# Tuning a minibinder against a RidA family protein

The target is a RidA family protein from Bacteroidota, possibly a single domain of it.

Target sequence: MKRTIRASQDNSSGTPFTPGVEAGGFVFISGQICQVFNTVTLRKDNITMETTQVMENLGAVLKGADLGYEHLVKCTIYITNLQYYAEVNRVYQTYFTVGDPPARETLGVKDLPRGVNVMISAIAYKG

Starting binder, 63 residues: GRSRITDEDIREIAKNIDNMQIYYEGNKIVLEYYETGEKLVFDVKDADEFLEIQRRIRAAAAQ

Co-folded model of the target and the binder:
Amino acid sequence: MKRTIRASQDNSSGTPFTPGVEAGGFVFISGQICQVFNTVTLRKDNITMETTQVMENLGAVLKGADLGYEHLVKCTIYITNLQYYAEVNRVYQTYFTVGDPPARETLGVKDLPRGVNVMISAIAYKG
Amino acid sequence: GRSRITDEDIREIAKNIDNMQIYYEGNKIVLEYYETGEKLVFDVKDADEFLEIQRRIRAAAAQ
């Protein structure tokens, strides 16, 4: 059976998607953008700020399943301009200090929801 | 003042990092507790220092 996973502070009610879905020991995490919890604010003044908020939101969903960044097995990174790639990596890597980072792919895309520049979706494994 | 983060601050933050959010705003690192909204705020020189402090917090949390 599948189970809904949410960050305890998540304000996403009424959306047509679920922040996380647990099934068979895996958690499938919807694409996270730079929205601040309990607000409509997007932290996107610069790529460092934006990517940090994306990673923090990802962590909050993981915490809702009693998991951490170390349980991630796959991340997919969407960016709207390849010029952001290096800075996204600089931020991203600070979250993987133990063991091997997850499998990963990065795609350049034309647009992302709400006009953001970075979105990350992920899969975690409870193990 | 006490505007710059210390090694002791980093150790204490690391113990609580799962209960707080980190963000970078205007030459500051901000750590905000999810439940209460309480904030710890420290000055940083730039994004490089912010990221190094974040790396240190995450490393300390992993032990």
């Amino acid at each position: 059976m599948k189970r809904t996973i949410r960050a305890s502070q998540d304000n996403s009610s009424g959306t047509p998607f679920t922040p996380g879905v647990e099934a068979g020991g895996f958690v499938f995490i919807s694409g996270q953008i730079c929205q601040v919890f309990n607000t409509v604010t997007l932290r996107k003044d610069n790529i460092t700020m934006e990517t940090t908020q994306v990673m923090e939101n990802l962590g909050a969903v993981l915490k809702g399943a009693d998991l951490g960044y170390e349980h991630l097995v796959k991340c997919t990174i969407y960016i709207t301009n390849l010029q952001y790639y290096a800075e996204v990596n600089r931020v991203y890597q600070t979250y993987f200090t133990v063991g091997d980072p997850p499998a990963r792919e990065t795609l350049g895309v034309k647009d992302l929801p709400r006009g953001v520049n970075v979105m990350i979706s992920a899969i975690a494994y409870k193990g | 003042g006490r505007s710059r983060i210390t090694d002791e601050d980093i150790r204490e933050i690391a113990k609580n990092i799962d209960n707080m959010q980190i963000y970078y705003e205007g030459n500051k690192i901000v750590l905000e507790y999810y439940e209460t909204g309480e904030k710890l705020v420290f000055d940083v020189k730039d994004a490089d220092e912010f990221l190094e402090i974040q790396r240190r917090i995450r490393a300390a949390a992993a032990q």

The target's site is mostly helical, including Thr48, Thr52, Glu56, Lys63, Arg90, Thr94 and Tyr95, with loop residues such as Gln9 and Arg43. The binder meets it mainly with its first strand and second helix.

All structures and outcomes here are computed, not measured. Each trial mutates the running best, initially the starting binder.

## Asp18Glu and Arg58Leu

Binder Asp18, in the first helix, grazes target Lys63. Arg58, in the second, forms a salt bridge with target Glu56 and leans on Tyr95. Can we order Asp18Glu with Arg58Leu without worrying about binding?

No, predicted binding drops sharply, and no reliable pose emerges. Leucine cannot make the salt bridge, but this trial cannot separate the mutations.

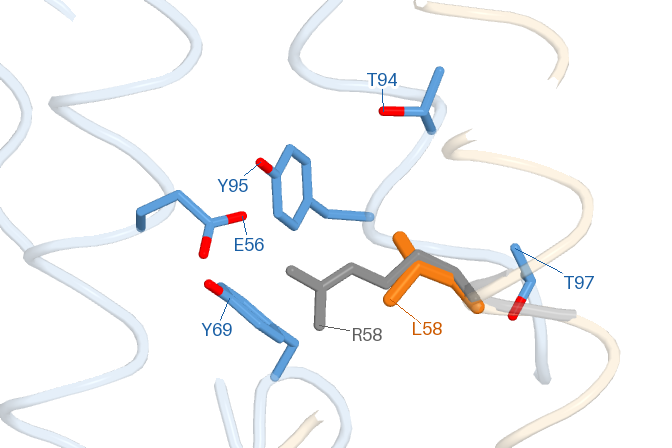
Arg58Leu overlaid on the earlier pose, with the old side chain gray, the new one orange, and target residues including Glu56 and Tyr95 blue. The close-ups each come from a single predicted structure, whose polar contacts are dashed; only those that persist from model to model count as bonds in the text.

## Arg58Ile

Arg58Ile alone replaces the binder's partner for target Glu56 with a branched hydrocarbon. Where does it land relative to the running best?

Far below it in the prediction, with no dependable pose. A hydrophobic side chain probably cannot stand in for the charge pair.

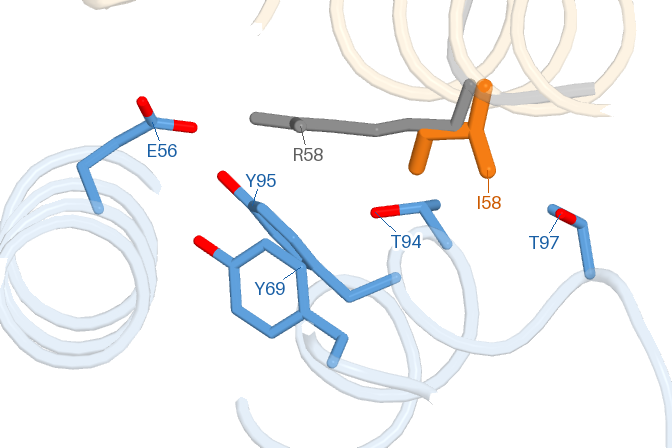
Arg58Ile overlaid on the earlier pose, near target Glu56 and Tyr95.

## Tyr24Asp

Binder Tyr24, on the first strand, rests against target Thr48. Should Tyr24Asp bind worse?

Yes, predicted binding is worse. Aspartate touches target Met49 instead, and binder Gln21 loses its hydrogen bond to target Gln53. New contacts elsewhere, including a salt bridge from binder Glu25 to target Arg43, do not compensate. A small charged group likely covers this patch less well than a ring.

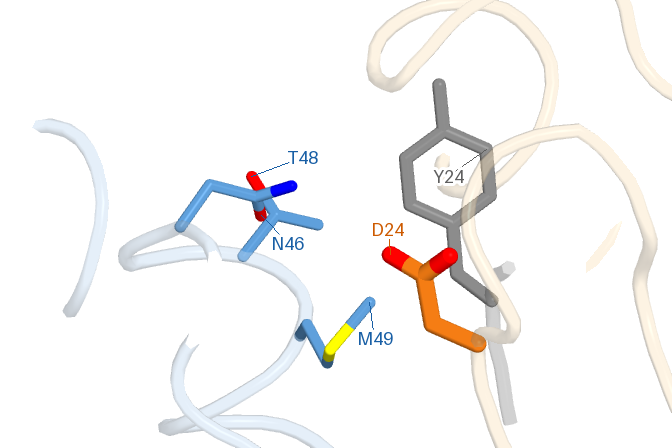
Tyr24Asp beside target Thr48 and Met49.

## Gln21Phe

On the same strand, binder Gln21 hydrogen-bonds to target Arg43 and Gln53 and touches Glu56. Does Gln21Phe make the binder stick better?

No, predicted binding stays roughly where it was. The ring contacts target Gln9, Phe37, Glu56 and Ala60, perhaps offsetting the lost hydrogen bonds. Gln21 stays.

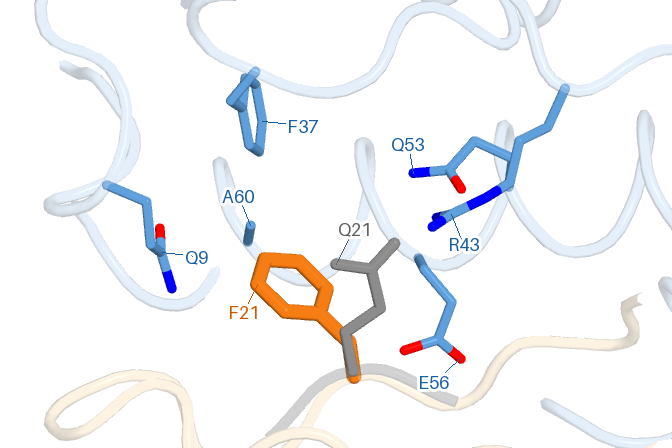
Gln21Phe among target Gln9, Phe37, Glu56 and Ala60.

## Gln21Met

Gln21Met puts a flexible, nonpolar chain in place of that hydrogen-bonding amide. Is binding gained or reduced?

Neither, by prediction. Methionine keeps only the contact with target Glu56, while a few contacts shift elsewhere. The glutamine's hydrogen bonds seem dispensable, though neither replacement is adopted.

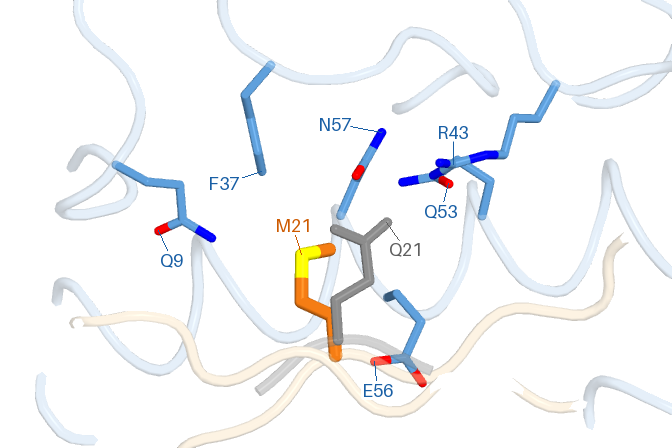
Gln21Met near target Arg43, Gln53 and Glu56.

## Tyr23Ile and Arg58Asn

Binder Tyr23, on the first strand, lies against target Arg43, while Arg58 pairs with target Glu56. Is it safe to order Tyr23Ile with Arg58Asn?

No, binding is expected to fall steeply. Isoleucine still touches Arg43. Asparagine hydrogen-bonds to the backbone of target Thr94 and contacts Tyr95, but the salt bridge is gone. That loss is the likely cause, though it is not isolated here.

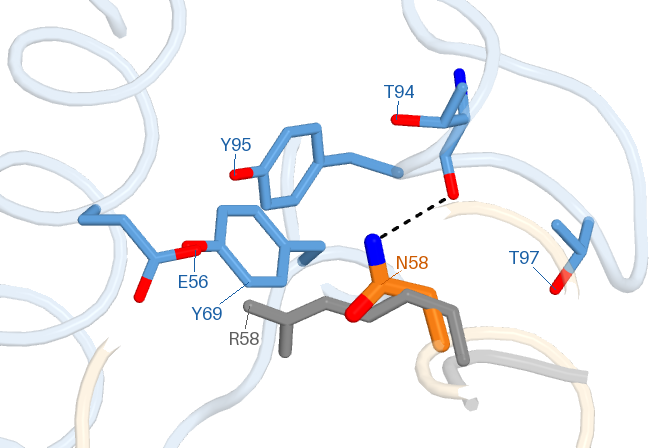
Arg58Asn near target Glu56, Thr94 and Tyr95.

## Gln54Lys

Binder Gln54, in the second helix, hydrogen-bonds to target Thr94 and Tyr95. Where does Gln54Lys place against the running best?

Far below it, as modelled, with no trustworthy pose. Lysine is longer, charged and unable to accept hydrogen bonds, so it may fit poorly beside these hydroxyl groups.

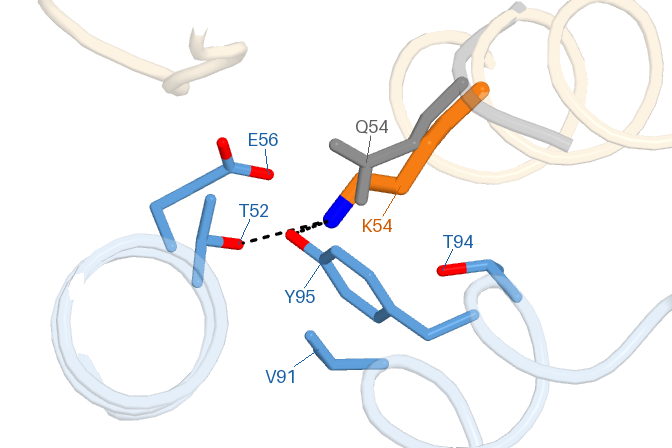
Gln54Lys near target Thr94 and Tyr95.

## Met20Leu and Phe50Met

Binder Met20, on the first strand, only brushes target Glu56. Phe50, in the second helix, covers target Thr48 and Thr52. Should Met20Leu with Phe50Met bind worse?

Yes, much worse in the prediction, which finds no convincing pose. Losing the rigid ring over the threonines may matter, but either mutation could be responsible.

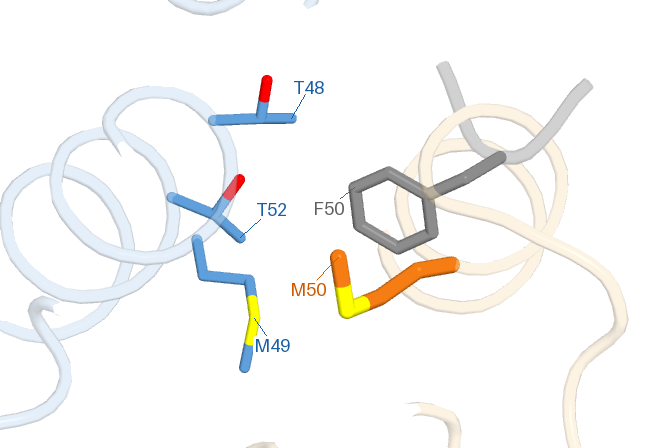
Phe50Met beside target Thr48, Met49 and Thr52.

## Arg58Leu

Arg58Leu now changes the binder's contact with target Glu56 and Tyr95 while leaving Asp18 intact. Does it help the binder stick?

No, predicted binding is far worse, again without a reliable pose. This mutation suffices for a loss like the first trial's, probably because it removes the salt bridge.

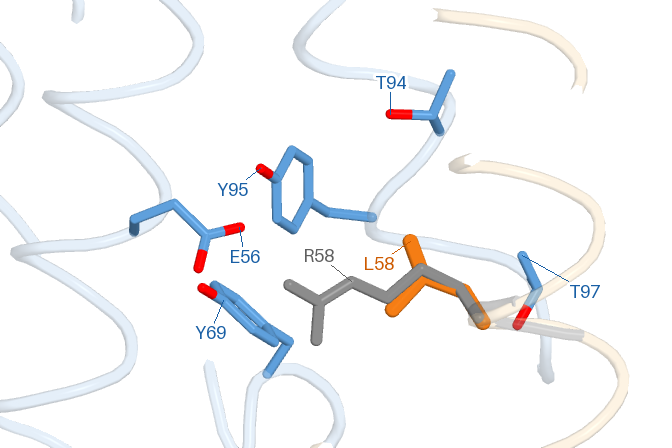
Arg58Leu overlaid on the earlier pose, near target Glu56 and Tyr95.

## Glu38Lys

Binder Glu38, on the third strand, has no lasting contact with the target. Does the charge reversal Glu38Lys gain or reduce binding?

Neither; computed binding is about the same. Lysine also finds no steady partner, which likely explains the indifference. Glu38 stays.

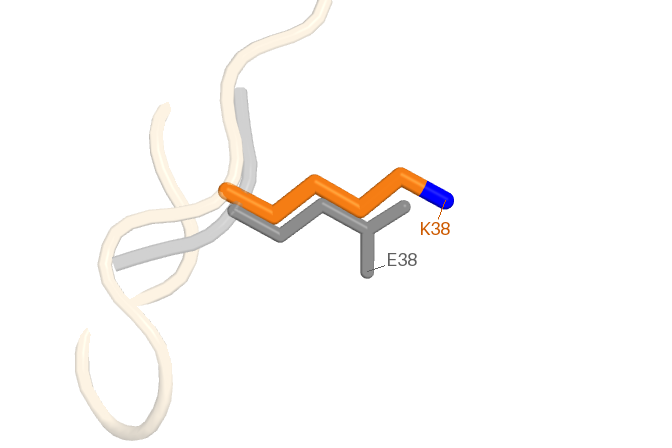
Glu38Lys, with no target residue close enough to draw.

## Tyr34Leu

Binder Tyr34 sits in a loop against target Gln9. Can we order Tyr34Leu without losing binding?

Yes, predicted binding holds steady. Leucine hardly reaches Gln9, suggesting that this contact contributes little. The running best keeps its tyrosine.

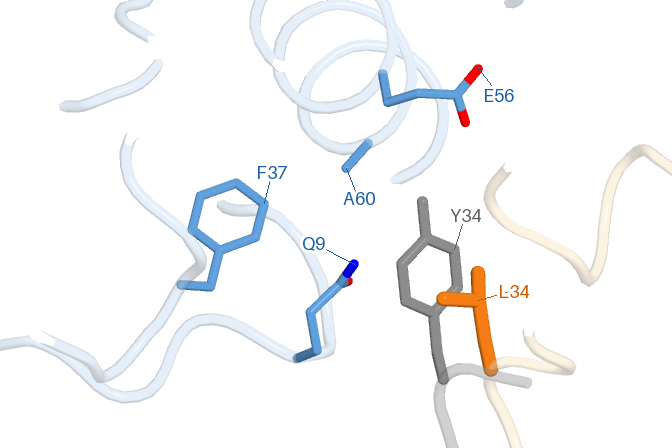
Tyr34Leu near target Gln9 and Phe37.

## Gln54Asn

Gln54Asn shortens by one carbon the binder side chain that hydrogen-bonds to target Thr94 and Tyr95. Where does it land?

Above the running best in the prediction, so it is carried forward. Asparagine keeps the bond to Tyr95, and binder Asp18 gains a salt bridge with target Lys63. The shorter amide may let the binder settle more comfortably.

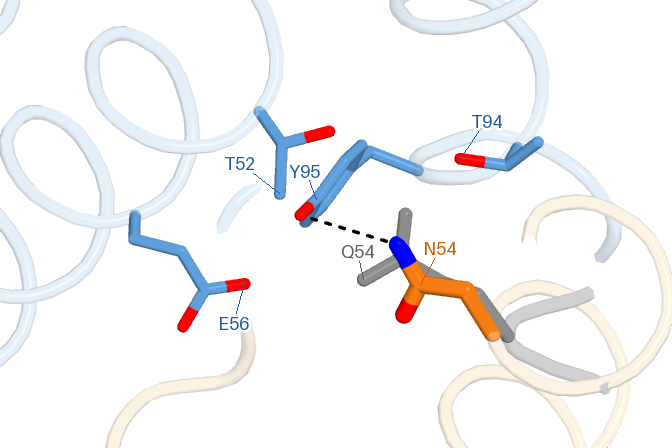
Gln54Asn near target Thr94 and Tyr95.

## Leu51Ile

In the running best, binder Leu51 of the second helix nestles among target Thr48, Arg90, Val91 and Thr94. Should Leu51Ile bind worse?

No, it is predicted to bind about equally. Isoleucine keeps these contacts except Thr94, and binder Asp18 loses its salt bridge. Similar hydrophobic bulk seems sufficient, and Leu51 stays.

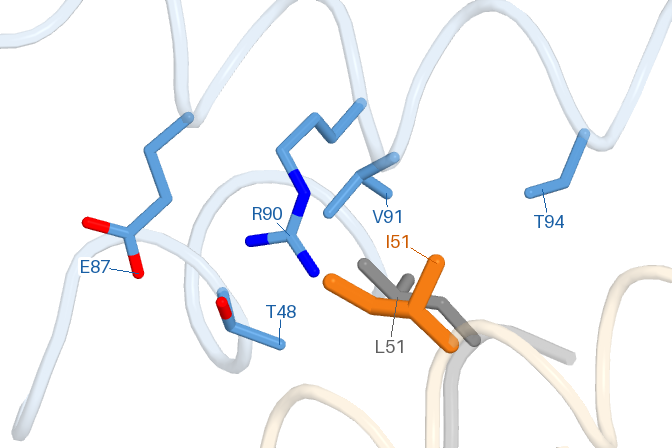
Leu51Ile among target Thr48, Arg90, Val91 and Thr94.

## Ile22Val and Ala59His

Binder Ile22, on the first strand, hydrogen-bonds through its backbone to target Glu56. Ala59, in the second helix, skims target Thr97. Does Ile22Val with Ala59His make the binder stick better?

Yes, predicted binding improves, and both join the running best. Valine keeps the backbone bond and also presses against Glu56, histidine rests on Thr97, and binder Asn54 gains a hydrogen bond to target Thr94. The fit may be closer, but neither mutation can be credited alone.

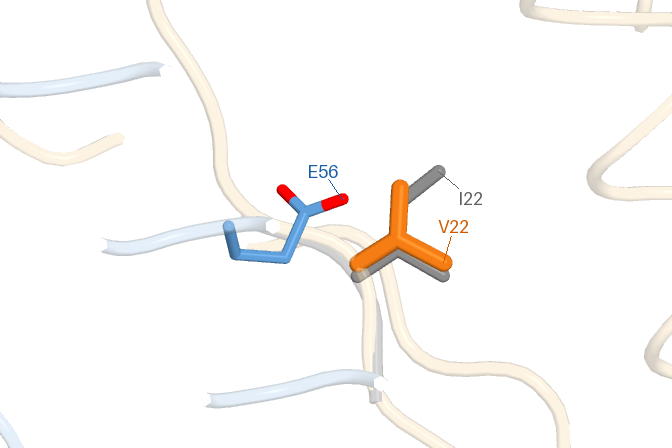
Ile22Val beside target Glu56.

## Asn54Ala

Binder Asn54 now hydrogen-bonds to target Thr94 and Tyr95. Is binding gained or reduced with Asn54Ala?

It is greatly reduced in the prediction. Alanine makes no steady target contact, suggesting that small size is not enough without the amide's hydrogen bonds.

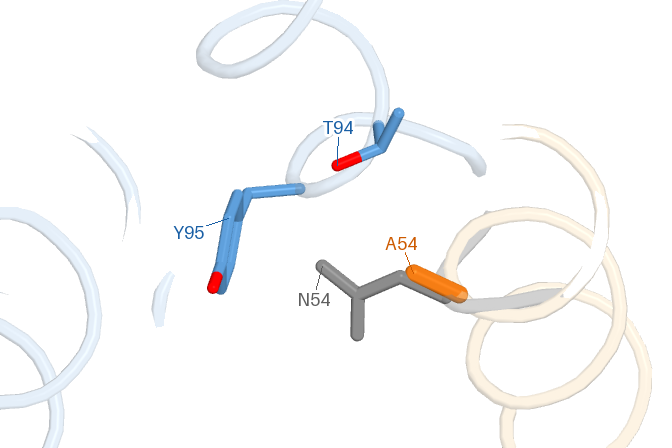
Asn54Ala near target Thr94 and Tyr95.

## Asp18Gln and Arg58Tyr

Binder Asp18 touches target Lys63, while Arg58 pairs with target Glu56 and lies along Thr94 and Tyr95. Can Asp18Gln with Arg58Tyr be ordered without concern for binding?

No, predicted binding plunges, and the pose is unresolved. Both mutations remove a charge. The earlier results at position 58 make the arginine the likelier loss, without proving it.

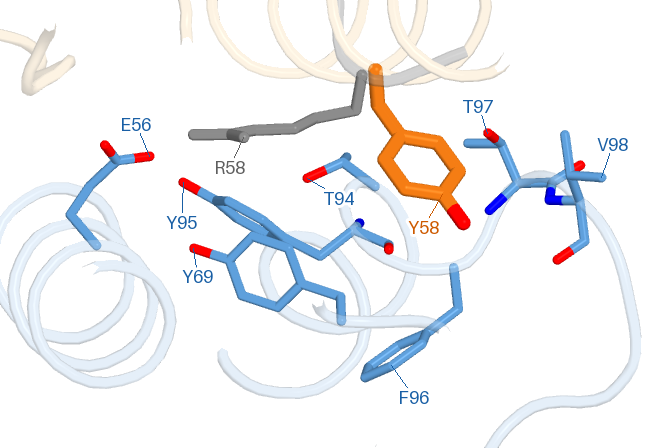
Arg58Tyr overlaid on the earlier pose, near target Glu56, Thr94 and Tyr95.

## Asn54Phe

Asn54Phe puts an aromatic ring where the binder hydrogen-bonds to target Thr94 and Tyr95. How does it compare with the running best?

It is predicted to fall far below, with no credible pose. The ring cannot replace those bonds and is probably too bulky.

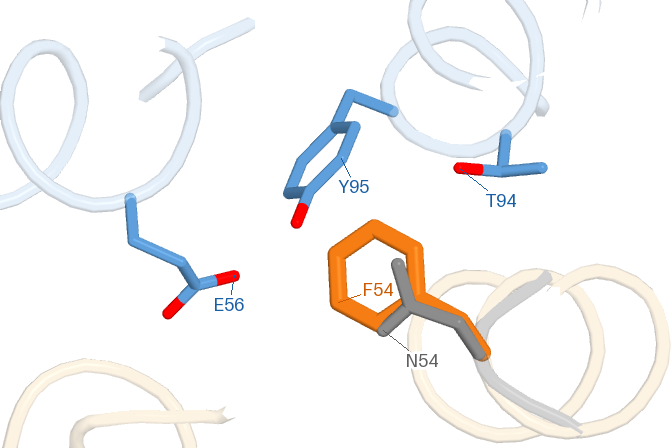
Asn54Phe overlaid on the earlier pose, near target Thr94 and Tyr95.

## Tyr23Asn

Binder Tyr23 still lies against target Arg43. Should the smaller, polar Tyr23Asn bind worse?

No, it is predicted to bind better and becomes the running best. Asparagine still touches Arg43, while binder Leu51 loses contact with target Thr48. These contacts do not explain the gain.

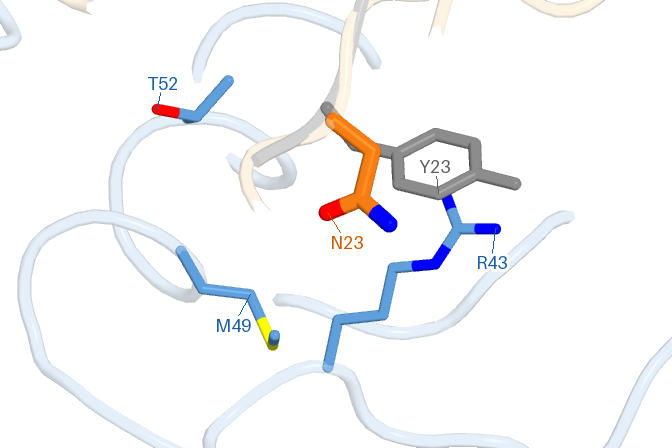
Tyr23Asn near target Arg43, Met49 and Thr52.

## Tyr34Phe and Arg55Leu

Binder Tyr34 touches target Gln9, and Arg55, in the second helix, lies against target Thr94. Does Tyr34Phe with Arg55Leu improve binding?

No, predicted binding is much worse. Both new residues keep those contacts, but the binder loses its Asn54 hydrogen bond to target Thr94, its Asp18 salt bridge to Lys63 and its Arg58 contact with Tyr69. Since position 34 tolerated leucine, Arg55Leu is the stronger suspect, though it is not tested alone.

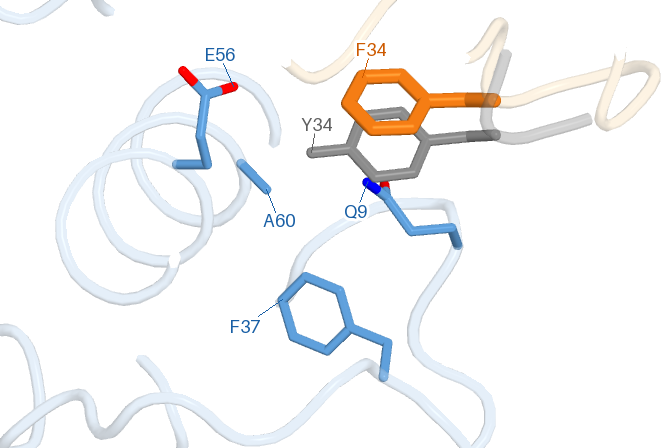
Tyr34Phe near target Gln9 and Phe37.

## What this target wants

The overall best design carries Ile22Val, Tyr23Asn, Gln54Asn and Ala59His. It is predicted to bind far better than the starting binder, with a confidently modelled interface.

Final sequence: GRSRITDEDIREIAKNIDNMQVNYEGNKIVLEYYETGEKLVFDVKDADEFLEINRRIRHAAAQ

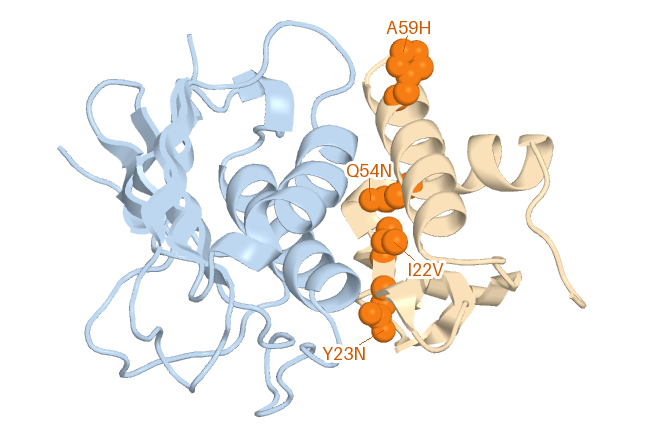
The final complex, with the target pale blue, the binder pale orange and the side chains that differ from the start as orange spheres.

The predictions favor two polar anchors on the binder's second helix. Position 58 wants arginine, paired with target Glu56; every variant replacing it fares far worse. Position 54 wants an amide, preferably asparagine, for target Thr94 and Tyr95. Avoid lysine, alanine and phenylalanine there.

Around these anchors, the predictions favor leucine or isoleucine at binder position 51 near target Val91, and tyrosine over aspartate at 24 near target Thr48. Binder Phe50 and Arg55 are prudent to keep, although the evidence comes from paired mutations. Binder Asp48 pairs with target Arg90 in both the starting and final designs but is untested.

Asparagine is favored over tyrosine at binder position 23, as is the combination of Val22 and His59. Positions 21, 34 and 38 tolerate the single mutations tried, without predicted gain.